Student: What is the target, and where does the binder sit?

Tutor: It is an archaeal purine nucleoside phosphoramidase. A 63-residue minibinder is modelled against a site made largely of loops, with some strand and helix residues. Every structure and binding effect here is computed, so however reasonable it looks, none is a measurement.

Student: The target sequence is: MDDASRSSVKEGDECIFCLIVEGKRDAAVVYEDDAMMVFMDKYPISNGHILVIPKRHHTTILDMESRDVGMLFALVHRVAKAVVSALNAQGFSIAQNNGKVAHQVVPHVHVHIVPRFIDEERGRWPSRRTATMDELRSIAERIRQHLLNNTNTMDVELITD

The starting binder is: SIFEDFGEALGIDPDQLRIILMWFIVDRLGIPNYEDVEYTEEDKEEIWSYAVEFLRDYGLLDY

Predicted starting complex, target first:
Amino acid sequence: MDDASRSSVKEGDECIFCLIVEGKRDAAVVYEDDAMMVFMDKYPISNGHILVIPKRHHTTILDMESRDVGMLFALVHRVAKAVVSALNAQGFSIAQNNGKVAHQVVPHVHVHIVPRFIDEERGRWPSRRTATMDELRSIAERIRQHLLNNTNTMDVELITD
Amino acid sequence: SIFEDFGEALGIDPDQLRIILMWFIVDRLGIPNYEDVEYTEEDKEEIWSYAVEFLRDYGLLDY
């Protein structure tokens, strides 16, 4: 018997990423399907910092089926290509933490894609204190356009410029 | 300091941010003199990421 009572996070209602999935928090969405959601980080490490998450609340990737983990990271790959091309990034970092000792704080699986720029990182930290939702939606639209161009026509809906 | 800079960016009182981040900086990053140390860029990224995730988990940020 086992760990059928495996504790996932004790409160899905208080999970901020679940609130975004449920439409209870506004987000600059780049991609969404039945299982996954991609949206801009509102407090970015760098310009274009983006989050890729499963819609279902899983605390760590050990709580996910292997096939779903594979699909999550396949999506991460597609999104990273779109982010790099849309923003002309010179590199990028990917991070996904599992467990408090690995610095996971929000207990919902999320993959960070952080674009890196030679010229931009020299000066300011944090460099984008005043990003508005309009600015985030503009970046999201650029990334969405490149996601469509780099793979297939999977656009559900285009936003105005 | 990073506390004033990050506090302004996150909309959080810098003294509250010191309280939130002290354990992480001292115990997780191993930097016991967190007040006026010259943080590396790598440390600043880790501190920023922790702060953002902490404040998200407490419902103190929009996301």

In the binder's C-terminal loop, D62 forms a salt bridge with target K42. What does D62T do?

Tutor: It gives a far poorer predicted binder, with no reliable placement on the target. Threonine is neutral, so losing the charge pair is a likely cause.

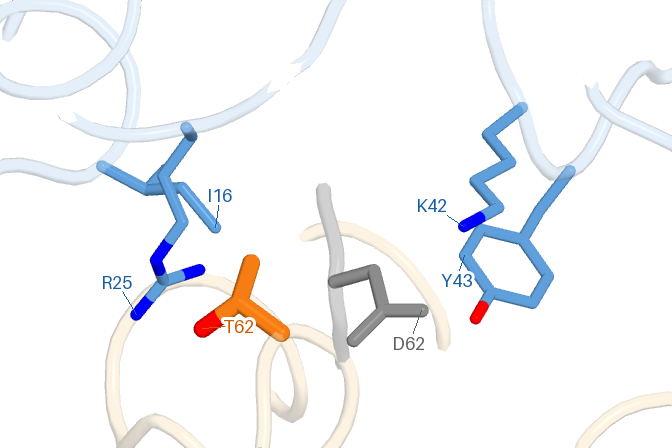
D62T overlaid on the earlier pose, with the old side chain gray, the new one orange, and target I16, R25, K42 and Y43 blue. The close-ups each come from a single predicted structure, whose polar contacts are dashed; the text counts only contacts that most of the models share.

Student: Binder E53, in helix 3, hydrogen-bonds to target H110, H112 and the backbone of V105 and V106. How about E53W?

Tutor: The predicted effect is strongly negative, and the pose becomes uncertain. A bulky indole probably cannot replace a carboxylate that accepts hydrogen bonds.

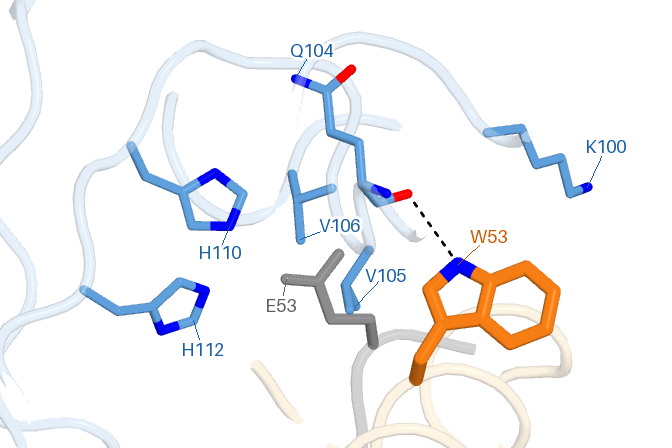
E53W with target V105, V106, H110 and H112.

Student: The next candidate pairs D57L with Y63Q. Binder D57, in helix 3, grazes target V105, V106 and P107. The binder's terminal Y63 lies against target I16, I20, A27, F39, D41 and K42, and bonds to the M40 backbone.

Tutor: Together they are predicted to be very harmful. With no trustworthy pose and two mutations at once, this candidate alone cannot tell us which is responsible.

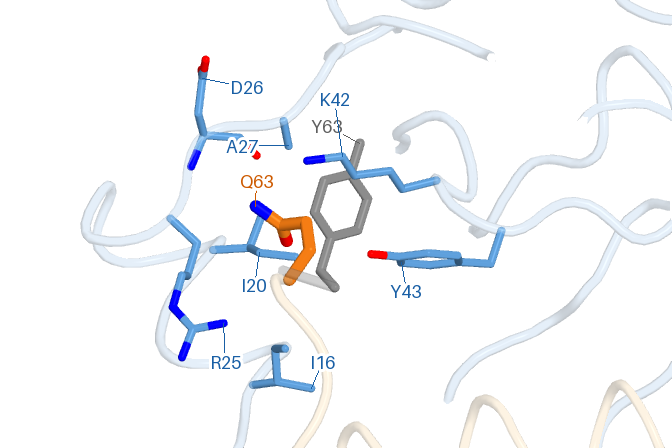
Y63Q overlaid on the earlier pose, near target I16, I20, A27 and K42.

Student: What about E53M, replacing the glutamate that reaches the target's histidines and valines?

Tutor: That is a much poorer predicted binder, without a dependable pose. Methionine is slender and flexible, which suggests that tryptophan's trouble goes beyond bulk to the missing polar contacts.

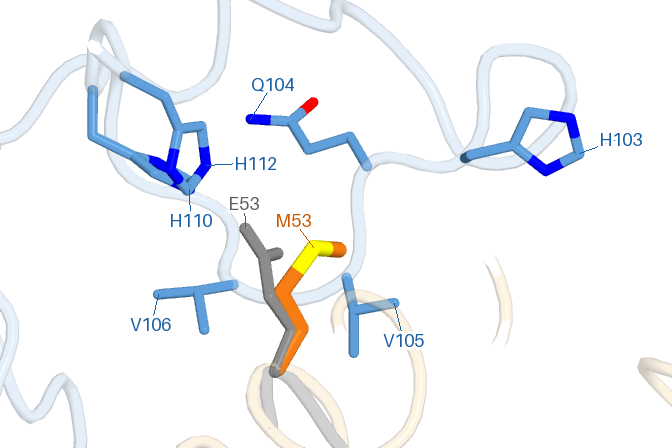
E53M overlaid on the earlier pose, near target V105, V106, H110 and H112.

Student: And D57L alone, where the aspartate only brushes the target's V105 loop?

Tutor: It is predicted to be helpful and becomes the incumbent, the design that later mutations build on. L57 rests against target V9 and V105, and leucine plausibly suits these valines better than a charge does. The gain comes despite lost contacts from binder F24 to target H103, R28 to the target K100 backbone, and E53 to the target V105 backbone. It also points to Y63Q as the problem in the earlier pair.

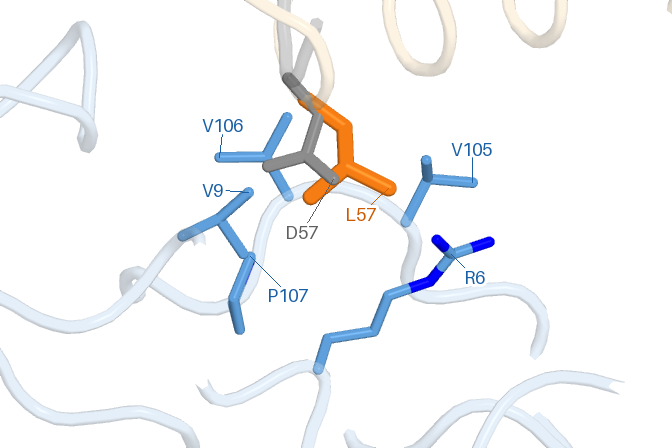
D57L with target R6, V9, V105, V106 and P107.

Student: Binder E53 now bonds to target H110 and the V106 backbone, while L57 touches target V9 and V105. What if E53D is combined with L57D?

Tutor: The predicted effect is sharply negative, leaving no convincing pose. Reverting position 57 gives up a favorable leucine, and aspartate at 53 may be too short to reach its partners, though its share is not isolated.

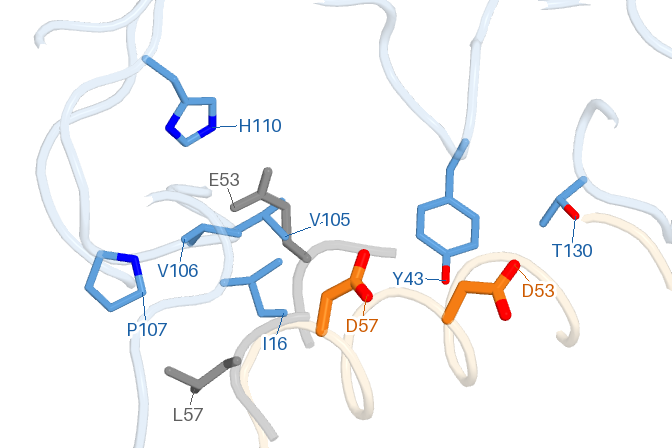
L57D and E53D with target V105, V106, P107 and H110.

Student: V52, in binder helix 3, sits against target Y43. How does V52T fare?

Tutor: It is predicted to be very harmful, and the binder's position is unresolved. The shapes are similar, so the likely cost is putting a hydroxyl where a methyl meets the aromatic ring.

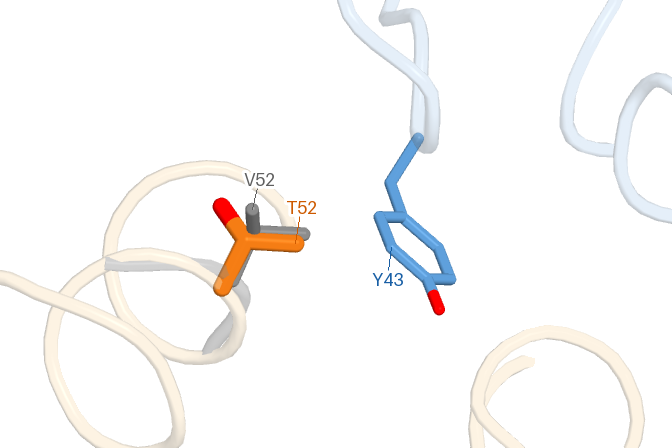
V52T overlaid on the earlier pose, beside target Y43.

Student: Binder Y58, on the same helix, makes only glancing contact with target R6. What follows from Y58D?

Tutor: A far poorer predicted binder, with no reliable pose. So faint a contact does not explain so large a loss.

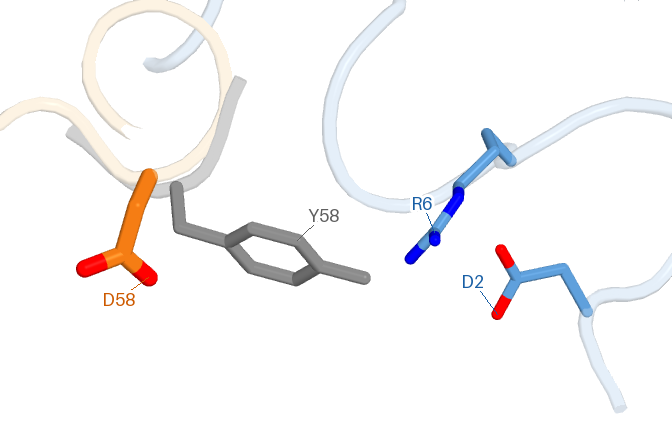
Y58D overlaid on the earlier pose, near target D2 and R6.

Student: In binder helix 2, R28 touches target H103 and hydrogen-bonds to it. What does R28K do?

Tutor: It is predicted to be harmless, leaving things about level, and the incumbent keeps R28. Lysine makes the same contacts with H103, so either long, basic side chain seems to serve.

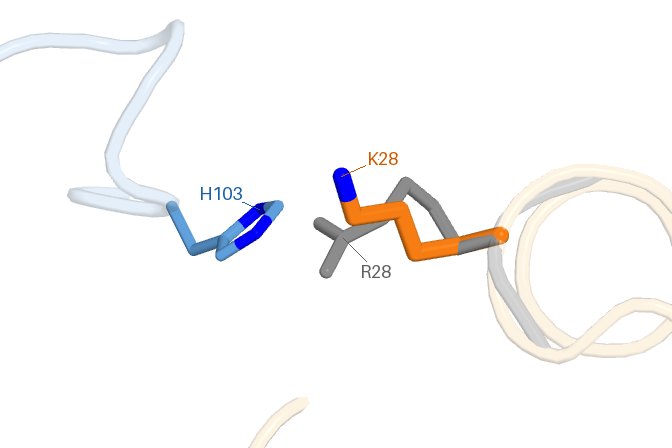
R28K beside target H103.

Student: Y63A trims the binder's terminal ring, which lies among target I16, I20, A27 and F39. What happens?

Tutor: The predicted effect is strongly negative, with no credible pose. A methyl group probably leaves too much of that patch uncovered.

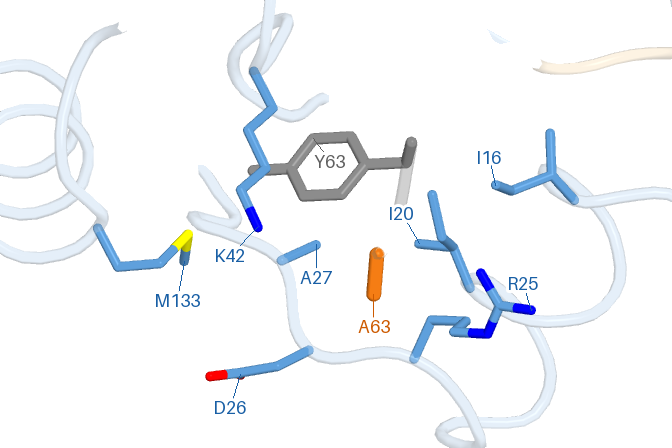
Y63A overlaid on the earlier pose, near target I16, I20, A27 and K42.

Student: And Y63W, with a larger ring for the same patch?

Tutor: This too is a much poorer predicted binder that cannot be placed with confidence. The indole may be too large or awkwardly shaped, and being aromatic is apparently not enough.

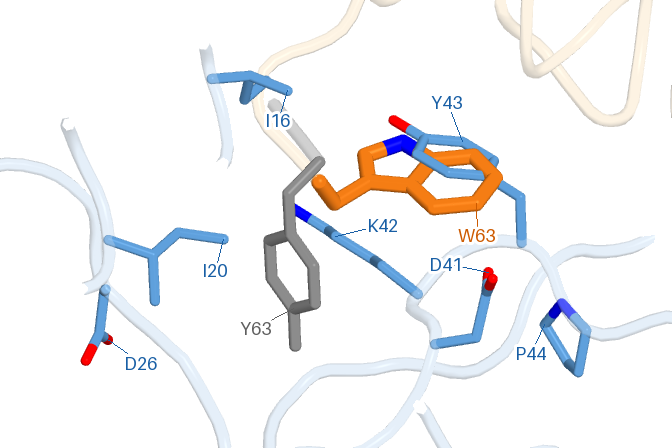
Y63W overlaid on the earlier pose, near target I16, I20, D41 and K42.

Student: Next come V37D and S49F together. Binder V37, in a loop, has no steady target contact, and S49, in helix 3, just reaches target I45.

Tutor: This candidate is a better predicted binder, so both mutations join D57L in the incumbent. F49 packs against target I45 and H112, while D37 still has no steady partner. Binder F24 and Y50 gain contact with target H103, and R28 regains its bond to the target K100 backbone. In exchange, binder E53 loses its bond to target V106, L61 its bond to target R25, and D62 its packing against target K42. The ring filling spare space is a plausible explanation, but neither mutation appears alone.

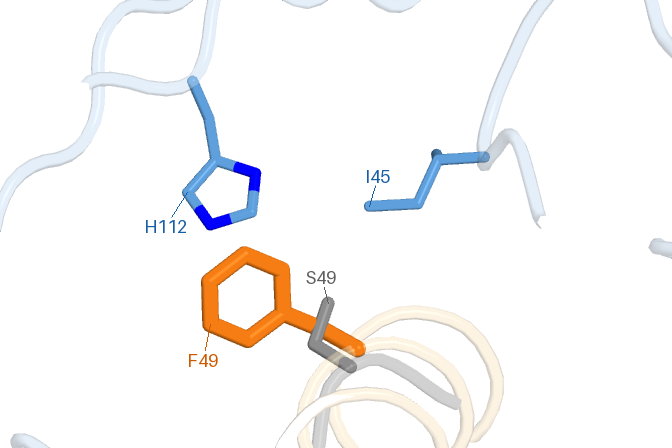
S49F with target I45 and H112.

Student: What about L29F with F49H? Binder L29, in helix 2, skims target H103, and F49 has that packing against target I45 and H112.

Tutor: The pair is predicted to be very harmful. H49 keeps both neighbors, but F29 has no steady contact. Binder R28 loses its packing on target H103 and its bond to K100, and the binder's A9 backbone loses a bond to target T130, although D62 again meets target K42. Histidine may be too polar here, or F29 may disturb helix 2; the two effects cannot be separated.

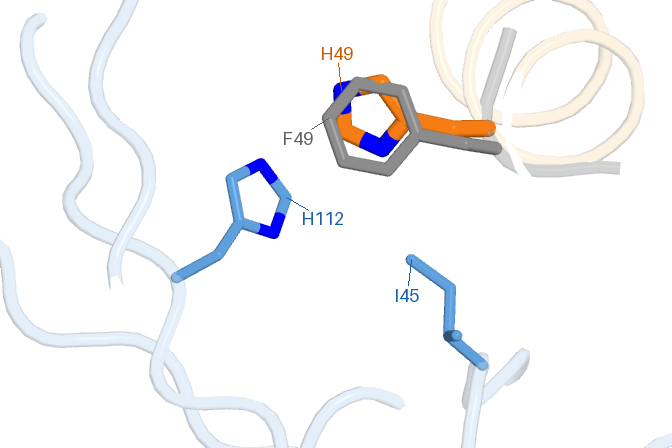
F49H with target I45 and H112.

Student: Binder F6, in helix 1, leans on target R128. Binder R56, in helix 3, touches target I16 and F17 and forms a salt bridge with D41. How do F6S and R56K fare together?

Tutor: Their predicted effect is heavily negative, and no firm pose emerges. Serine gives up the ring's packing, and lysine may not reproduce arginine's reach and flat, charged tip. Either could be responsible.

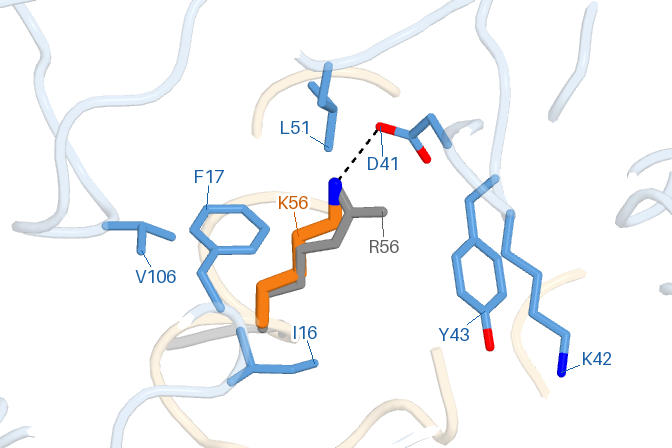
R56K with target I16, F17 and D41.

Student: What does F49T do alone, replacing the ring that covers target I45 and H112?

Tutor: It makes a far poorer predicted binder. T49 scarcely reaches I45, and the contacts from binder A9 to target T130 and from F24 to target H103 disappear. Binder E53 and D62 recover contacts with target V106 and K42, respectively, without making up the loss. This supports a need for a large nonpolar side chain at 49.

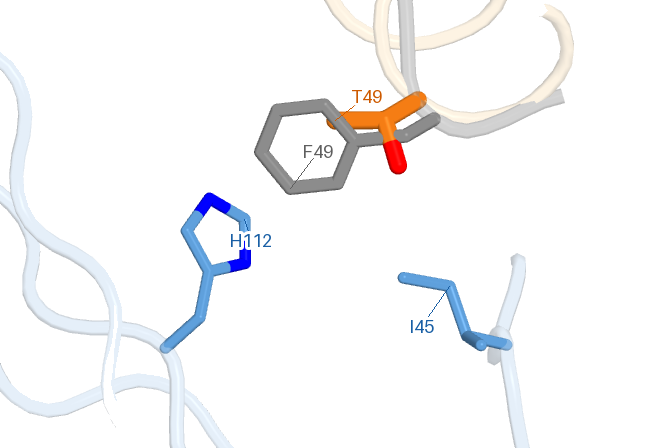
F49T with target I45 and H112.

Student: In the incumbent, Y63 touches target I16, I20, A27, F39 and K42, and bonds to the backbone of M40 and K42. What does Y63Q do here?

Tutor: The predicted effect is positive, and this candidate becomes the incumbent. Q63 keeps both backbone bonds and the packing on I20, F39 and K42, and its own backbone bonds to target Y43. Glutamine may offer reach and hydrogen bonding that alanine lacks, without tryptophan's bulk. Yet with only D57L beside it, the same mutation is predicted to be very harmful. Its benefit seems to depend on V37D, S49F or both, for reasons the contacts do not reveal.

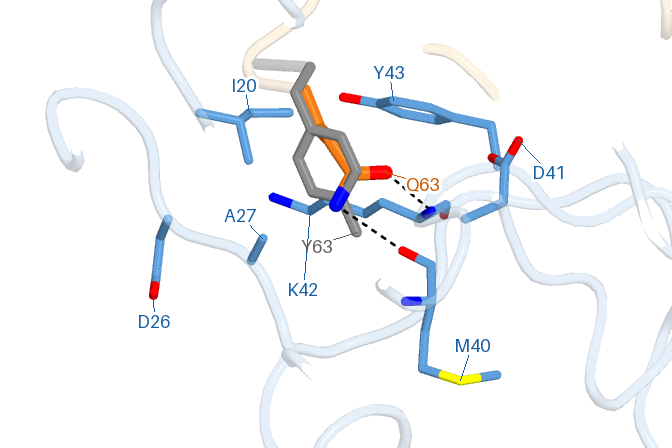
Y63Q with target I20, M40, K42 and Y43.

Student: Which design is best overall?

Tutor: The one carrying V37D, S49F, D57L and Y63Q. It is a far better predicted binder than the start, with a confidently modelled interface. Its sequence is: SIFEDFGEALGIDPDQLRIILMWFIVDRLGIPNYEDDEYTEEDKEEIWFYAVEFLRLYGLLDQ

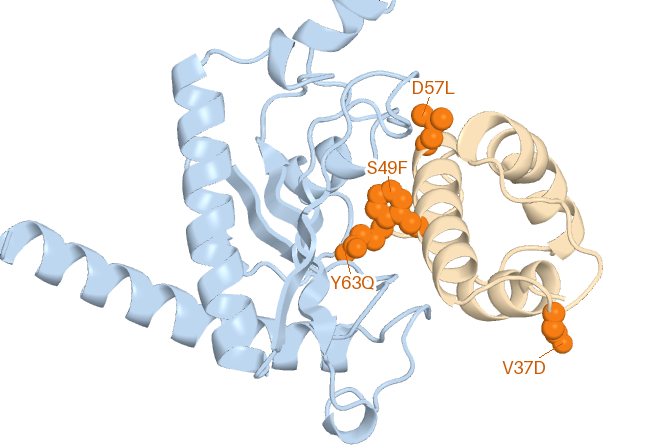
The final complex, with the target pale blue, the binder pale orange, and the side chains changed by V37D, S49F, D57L and Y63Q as orange spheres.

Student: So what does this target want from a binder?

Tutor: The predictions favor an interface carried mainly by binder helix 3. Its nonpolar side chains include phenylalanine at 49 against target I45 and H112, valine at 52 against target Y43, and leucine at 57 against target V105. Among them, glutamate at 53 bonds to target H110 and H112. Binder R56 pairs with target D41, though it is never changed alone. Binder W48 packs around target Y43 and I45, and binder E41 and E45 pair with target R128 and R116, but no candidate tests those three.

In the tail, the predictions favor aspartate at 62 and a side chain at 63 that both packs and bonds to the target backbone: tyrosine or, once D37 and F49 are present, preferably glutamine. Position 28 accepts arginine or lysine. They disfavor nonpolar replacements at 53, threonine at 49, 52 or 62, aspartate at 58, and alanine or tryptophan at 63.